The starting design is a 119-residue nanobody (VHH) for which no confident binding pose is predicted. Its target is an SRCR domain-containing protein from Deuterostomia. Structures and binding effects here are presumably sensible estimates, but all are computed rather than measured.

Target sequence: MQHTVILLTVRLVGGQASNEGRIEVYHDGQWGTVCDDYWDDNDASVICRQLGFGSSGTAFGSANFGEGSGEIWYDDVACSGHEANIDECGSRGWGIHNCVHGEDAGVFCSTSTGDDPSTV

Starting nanobody: QVQLVESGGGLVQAGGSLRLSCAASGIISNLFKIGWYRQAPGKERELVAGIKLDNGYTYYADSVKGRFTISRDNAKNTVYLQMNSLKPEDTAVYYCAANDYRRPYEEYWGQGTQVTVSS

This is the structural model for those sequences.
């Protein structure tokens, strides 16, 4: 049985578990980071939903999960909290930022979900 | 509204020092970050140094680490850039910019101050 592999364009790095870490986004052939300017729990929750952890995320800043390297792909991310993916949220545009990696954003995602499929 | 006024630019010989000031006024209670940028002729504007206003975290471009120091005087609402060991390649217009929690996607910018480093 062959399965279609869905490539993730977002990953969490540097956490002690898979549900937390620095956010890295794949774009233009490279993994890059998200600046913590204006970064809030609405934004974190979108990341957590995109990764399949559920709709509850906690935002972290100032490279809480370590500094990344290379590009900073997102700055001033402005999710409403309803988006399925971070690329549906407002931002400055790819690679446009006023940041350094000491400002890399992270998340902690709840492992319990409000969207338990066994409830109606 | 926020107003930023830079001062302290000028002509200096290589190896010398200058201190730039960025005075912030107006409705400044929501500023969370103030930074220095520079733009040399024919080049894009680049980050030089910055300071986060809530926790005092400072950060620097690699090209200026160890030579430039950013600091803040809260009583005067002023951010300083101490530039030591200046090189001709530091020649640029230096701008102060601030970020405000109420205004995503926008910075407040100063008018800029010229720094010229002669060899």

Numbering is sequential along each chain, not an antibody scheme. Each trial modifies the best design so far and is compared with it. Mutations are always in the binder.

Q: How would you characterise the impact of p.Tyr57Asp/p.Tyr101Arg on the bound state?

A: The bound state is predicted to be stabilised, and both mutations are kept. A pose emerges, with Asp57 in CDR2 hydrogen-bonding to target Ser62 and Arg101 in CDR3 grazing target Tyr38. Neither can be credited alone.

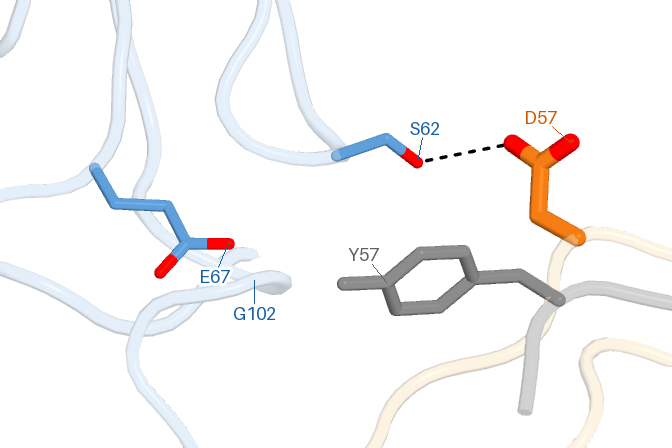
Close-up of p.Tyr57Asp with target Ser62, Glu67 and Gly102, showing the old side chain in gray, the new in orange and target residues in blue. Throughout, dashed lines are the polar contacts of just the one model drawn; only those that persist from model to model count as bonds in the text.

Q: How does p.Phe32Tyr/p.Asn99Lys look for binding?

A: Promising: predicted binding improves, and both are carried forward. Residue 32 in CDR1 rests against target Tyr38 before and after. Asn99 only brushed the target, whereas Lys99 packs against target Asp37 and Tyr38 and forms a salt bridge with Asp37. That charge pairing plausibly helps, although target Arg92 is close and binder Lys52 loses salt bridges.

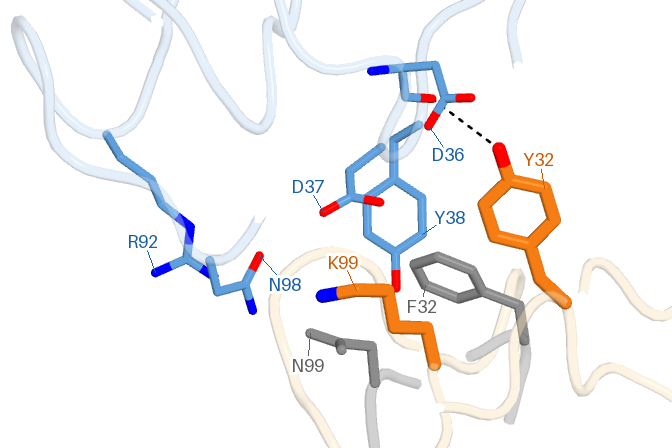
Mutations p.Phe32Tyr/p.Asn99Lys with target Asp37, Tyr38 and Arg92.

Q: State how p.Asp100Gly/p.Tyr105Phe alters the interaction between binder and target.

A: The modelled interaction is diminished, so the pair is dropped. Gly100 retains the backbone hydrogen bond to target Tyr38, while residue 105 shifts from target Asp76 to Tyr38. Binder Lys99 gains a salt bridge to target Asp76, but binder Lys33 loses one to target Asp36. Glycine's flexibility may also loosen CDR3.

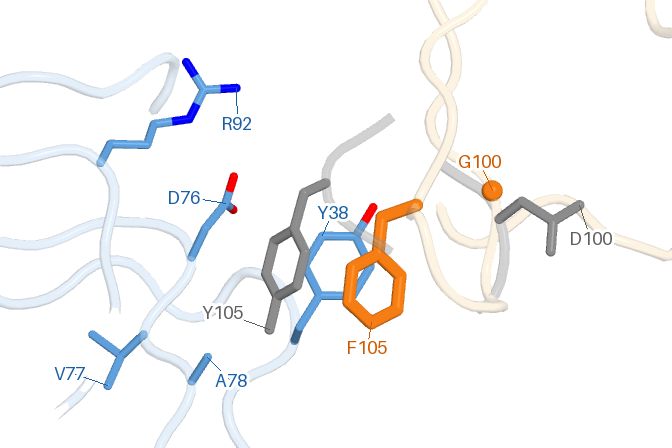
Mutations p.Asp100Gly/p.Tyr105Phe with target Tyr38 and Asp76.

Q: What does p.Pro104Asn do to the bound state?

A: It is predicted to stabilise it, and is kept. Pro104 lay against target Tyr38, and Asn104 has no steady contact. However, neighbouring Arg103 now packs on Tyr38 and hydrogen-bonds to the target backbone at Tyr38 and Asp76. Removing the rigid proline may let this arginine settle.

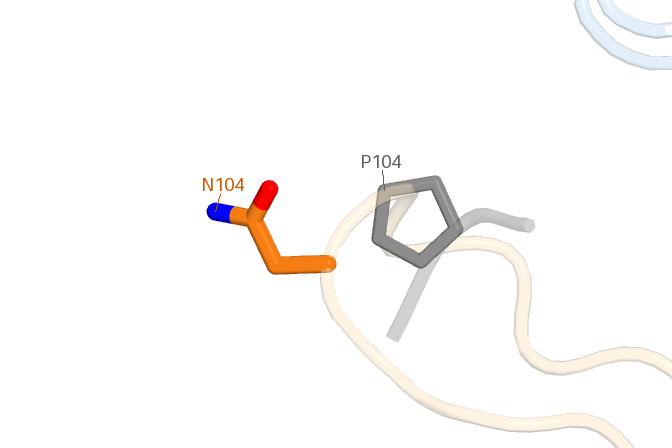
The p.Pro104Asn site, with the old binder laid onto the new pose and no target residue near enough to draw.

Q: How does p.Arg103Met look for binding?

A: Very poor; predicted binding deteriorates sharply, leaving no reliable pose, and Arg103 stays. The arginine hydrogen-bonds to the backbone of target Tyr38, Asp76 and Val77 and packs against Tyr38 and Ala78. Methionine is also long but cannot donate those bonds, suggesting that packing alone is insufficient.

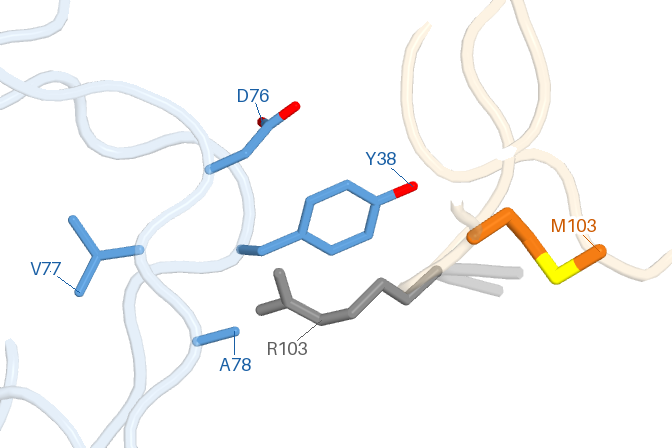
Mutation p.Arg103Met with target Tyr38, Asp76, Val77 and Ala78.

Q: State how p.Tyr59Arg/p.Asp100Glu alters the interaction.

A: The predicted interaction is greatly diminished, and the pair is discarded. Tyr59 in CDR2 covered target Val100, Gly102 and Glu103, and Asp100 made a backbone hydrogen bond to target Tyr38. The variant has no dependable pose, perhaps for want of the flat ring, though either mutation could be responsible.

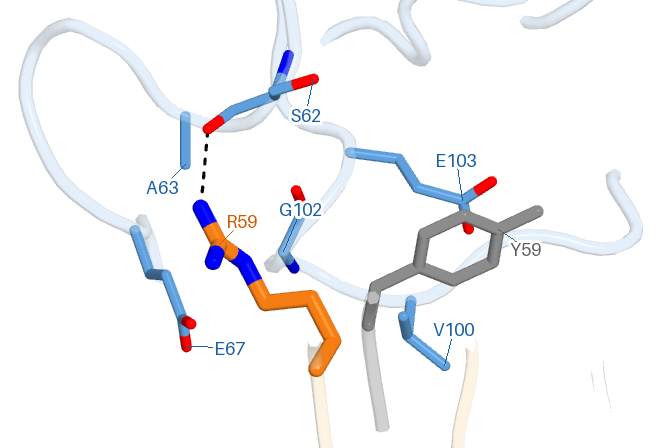
Mutation p.Tyr59Arg with target Val100, Gly102 and Glu103.

Q: How would you characterise the impact of p.Tyr59Ser/p.Arg102Tyr/p.Arg103Leu/p.Glu107Trp?

A: The modelled bound state is strongly destabilised, and none is kept. The variant cannot be placed confidently. It gives up Tyr59's ring, Arg102's light touch on target Tyr38, Arg103's hydrogen bonds and Glu107's bond to target Asn98. Losing Arg103 might alone suffice.

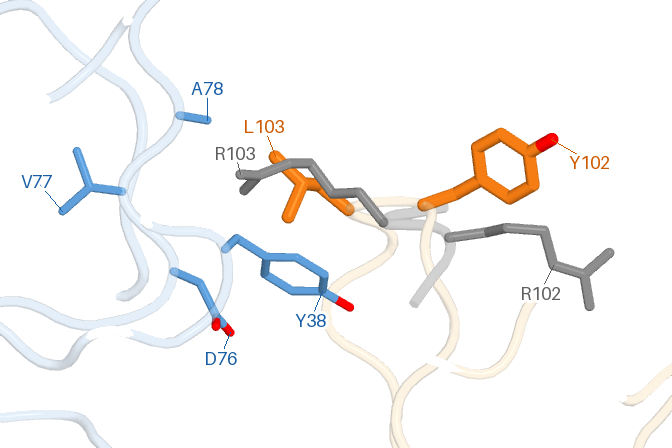
Mutations p.Arg102Tyr/p.Arg103Leu with target Tyr38, Asp76 and Ala78.

Q: How does p.Lys52Tyr look for binding?

A: Very poor; predicted binding falls steeply, so Lys52 remains. This CDR2 lysine forms a salt bridge with target Asp36 and a hydrogen bond with target Ser62. Tyrosine packs against both and hydrogen-bonds to Asp36, but lacks the charge. Binder Asp100 and Arg103 also lose their hydrogen bonds to target Tyr38, suggesting that the disturbance reaches CDR3.

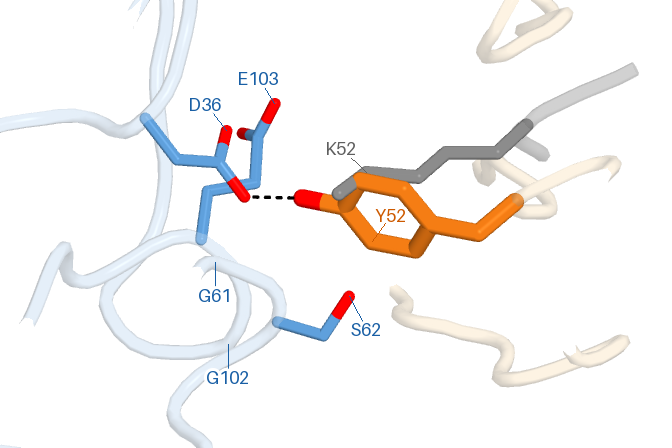
Mutation p.Lys52Tyr with target Asp36, Ser62 and Glu103.

Q: State how p.Tyr32Arg/p.Arg103Trp alters the interaction.

A: It is predicted to be much diminished, and both are set aside. Both original residues leaned on target Tyr38, and now no convincing pose is found. Tryptophan probably cannot reproduce arginine's several hydrogen bonds, though position 32 may contribute too.

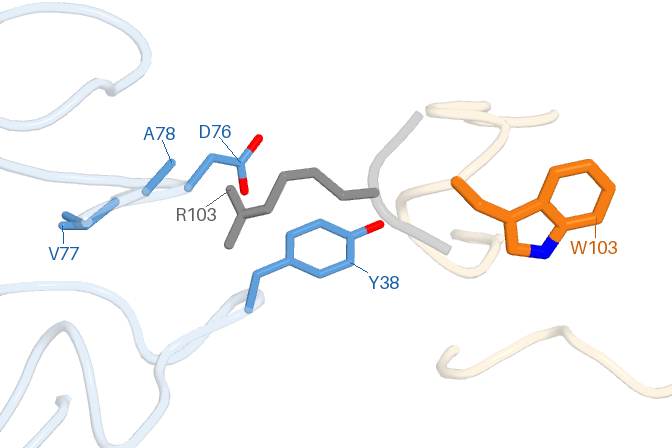
Mutation p.Arg103Trp, laid onto the earlier design's pose, with target Tyr38, Asp76 and Val77.

Q: What is the impact of p.Tyr32Phe/p.Asp57Tyr/p.Lys99Asn/p.Arg101Tyr on the bound state?

A: Severe destabilisation is predicted, and the set is rejected. These reversions remove, among other things, the Lys99 salt bridge to target Asp37 and the Asp57 bond to target Ser62. Only Asn104 now differs from the start, and alone it does not secure a pose.

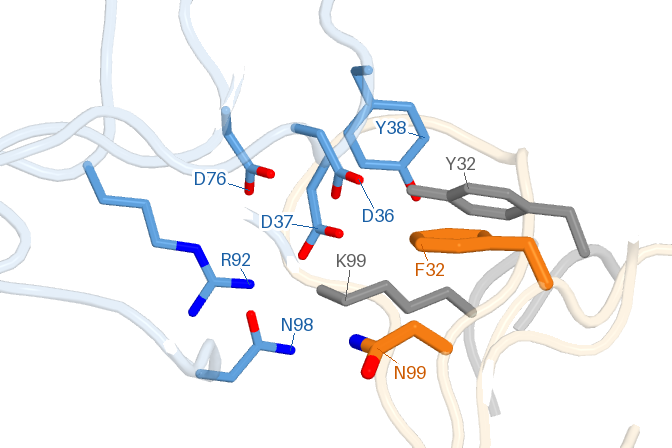
Mutations p.Tyr32Phe/p.Lys99Asn with target Asp37, Tyr38 and Arg92.

Q: How does p.Asp54Glu/p.Asp57Tyr/p.Thr58Pro/p.Glu106Ala look for binding?

A: Promising: predicted binding improves, and all four are carried forward. Positions 54, 58 and 106 have no steady target contact before or after. Asp57 engaged only target Ser62, whereas Tyr57 packs against Ser62 and Gly102 and hydrogen-bonds to the backbone of both. This wider reach may outweigh contacts lost at binder Tyr32, Lys33 and Glu107, though the other mutations could help indirectly.

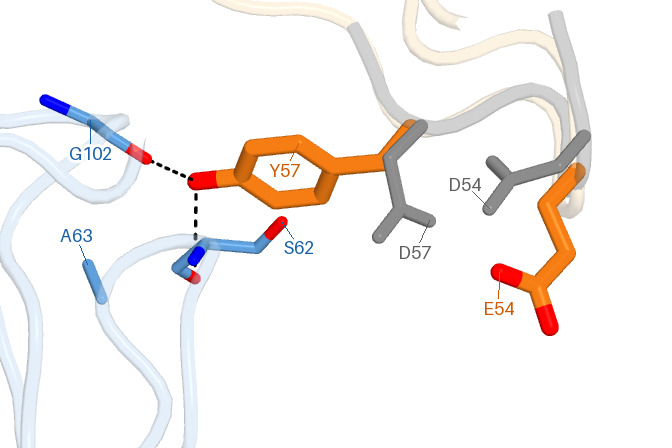
Mutations p.Asp54Glu/p.Asp57Tyr with target Ser62, Ala63 and Gly102.

Q: State how p.Tyr59Leu/p.Arg103Asn alters the interaction.

A: The computed interaction is greatly diminished, with no trustworthy pose, and neither is kept. Leucine lacks the ring that lay over target Val100 and Gly102. Asparagine can donate hydrogen bonds but is probably too short to replace Arg103. Their effects cannot be separated.

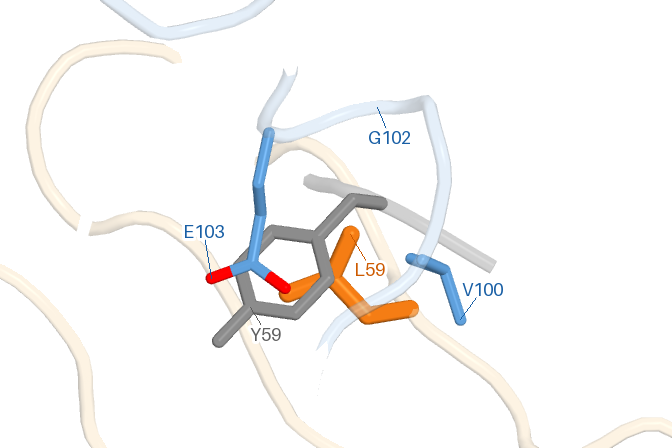
Mutation p.Tyr59Leu with target Val100, Gly102 and Glu103.

Q: How would you characterise the impact of p.Tyr57Phe?

A: The bound state is predicted to be destabilised, so Tyr57 stays. Phenylalanine still packs on target Ser62, but loses both backbone hydrogen bonds and the packing on target Gly102. Only the hydroxyl differs, so it appears to anchor the ring.

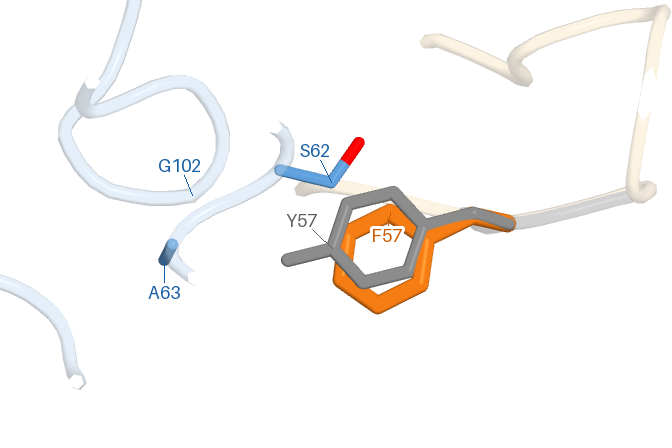
Mutation p.Tyr57Phe with target Ser62, Ala63 and Gly102.

Q: How does p.Lys99Leu/p.Arg102Met look for binding?

A: Very poor; predicted binding deteriorates markedly, and the pair is dropped. Leu99 still packs on target Tyr38, and Met102 skims it as arginine did. What disappears is Lys99's salt bridging to target Asp37 and Asp76, the likeliest cause, although two positive charges are removed together.

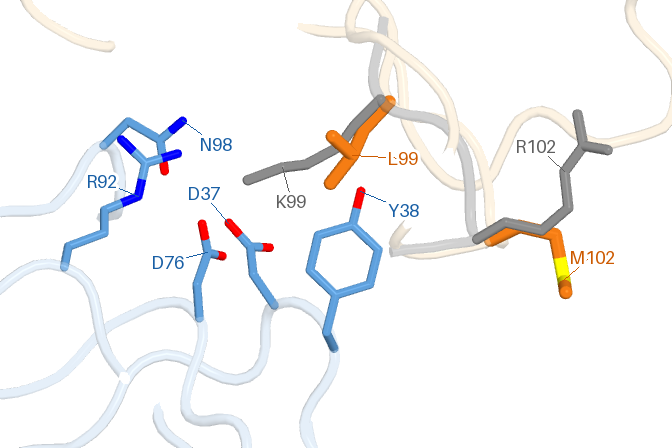
Mutations p.Lys99Leu/p.Arg102Met with target Asp37, Tyr38 and Asp76.

Q: State how p.Lys33Arg alters the interaction.

A: The modelled interaction is greatly diminished, and Lys33 is retained. This CDR1 lysine bridges target Asp37 and Glu103. Arginine preserves the charge, yet the pose becomes uncertain, perhaps because its larger tip does not fit.

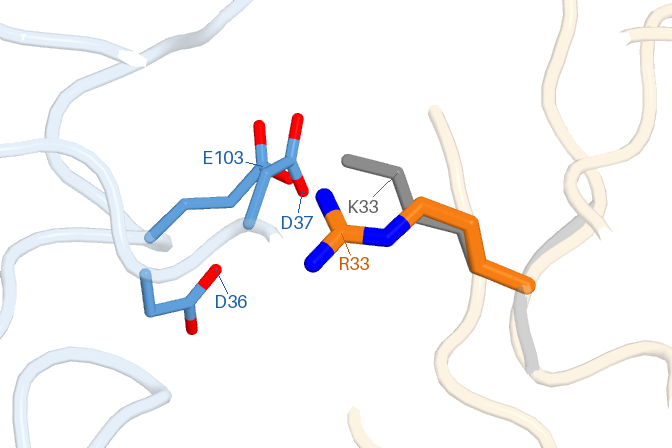
Mutation p.Lys33Arg, laid onto the earlier design's pose, with target Asp36, Asp37 and Glu103.

Q: What does p.Lys52Thr/p.Tyr57Ser/p.Lys99Asn/p.Arg103Ser do to the bound state?

A: It is predicted to destabilise it heavily, and none is kept. No firm pose survives. The shorter, neutral replacements presumably cannot supply the salt bridges to target Asp36, Asp37 and Asp76 or reach the backbone groups held by binder Tyr57 and Arg103.

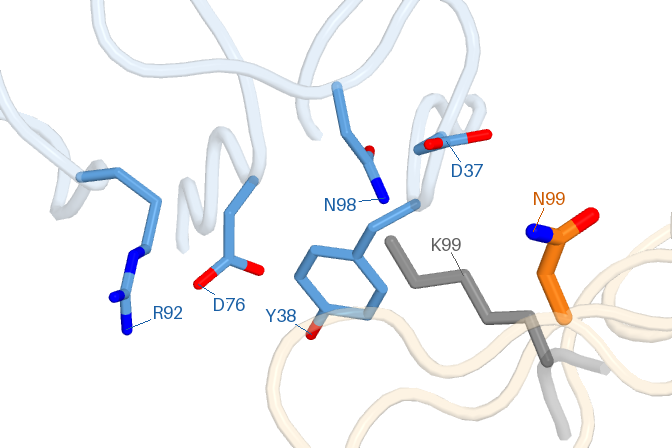
Mutation p.Lys99Asn with target Asp37, Tyr38 and Asp76.

The best design overall comes from trial 11 and carries p.Phe32Tyr/p.Asp54Glu/p.Thr58Pro/p.Asn99Lys/p.Tyr101Arg/p.Pro104Asn/p.Glu106Ala. It is predicted to bind far better than the start, with moderate confidence in its interface.

Final sequence: QVQLVESGGGLVQAGGSLRLSCAASGIISNLYKIGWYRQAPGKERELVAGIKLENGYPYYADSVKGRFTISRDNAKNTVYLQMNSLKPEDTAVYYCAAKDRRRNYAEYWGQGTQVTVSS

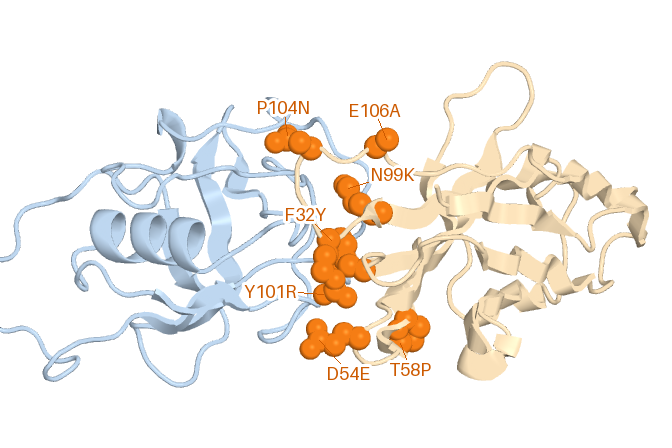
The final complex, with the target pale blue, the binder pale orange and side chains differing from the start as orange spheres.

The predictions favor a binder that meets the target's acidic loops with well-fitted positive charges: Lys33 for target Asp37 and Glu103, Lys52 for Asp36, and Lys99 for Asp37 and Asp76. They also favor hydrogen bonds to the target backbone, from binder Arg103 around target Tyr38, Asp76 and Val77, and from binder Tyr57 at target Ser62 and Gly102. Binder Tyr59 supplies aromatic packing over target Val100, although neither it nor Lys99 was changed alone. Framework Leu47 packs on target Cys99 and Val100, while binder Lys65 and Glu107 pair with target Glu67 and Arg92, respectively.

On these predictions, avoid proline at binder position 104, neutral residues at 52, 99 or 103, and removal of the Tyr57 hydroxyl. Even arginine in place of Lys33 is disfavored, so shape appears to matter alongside charge.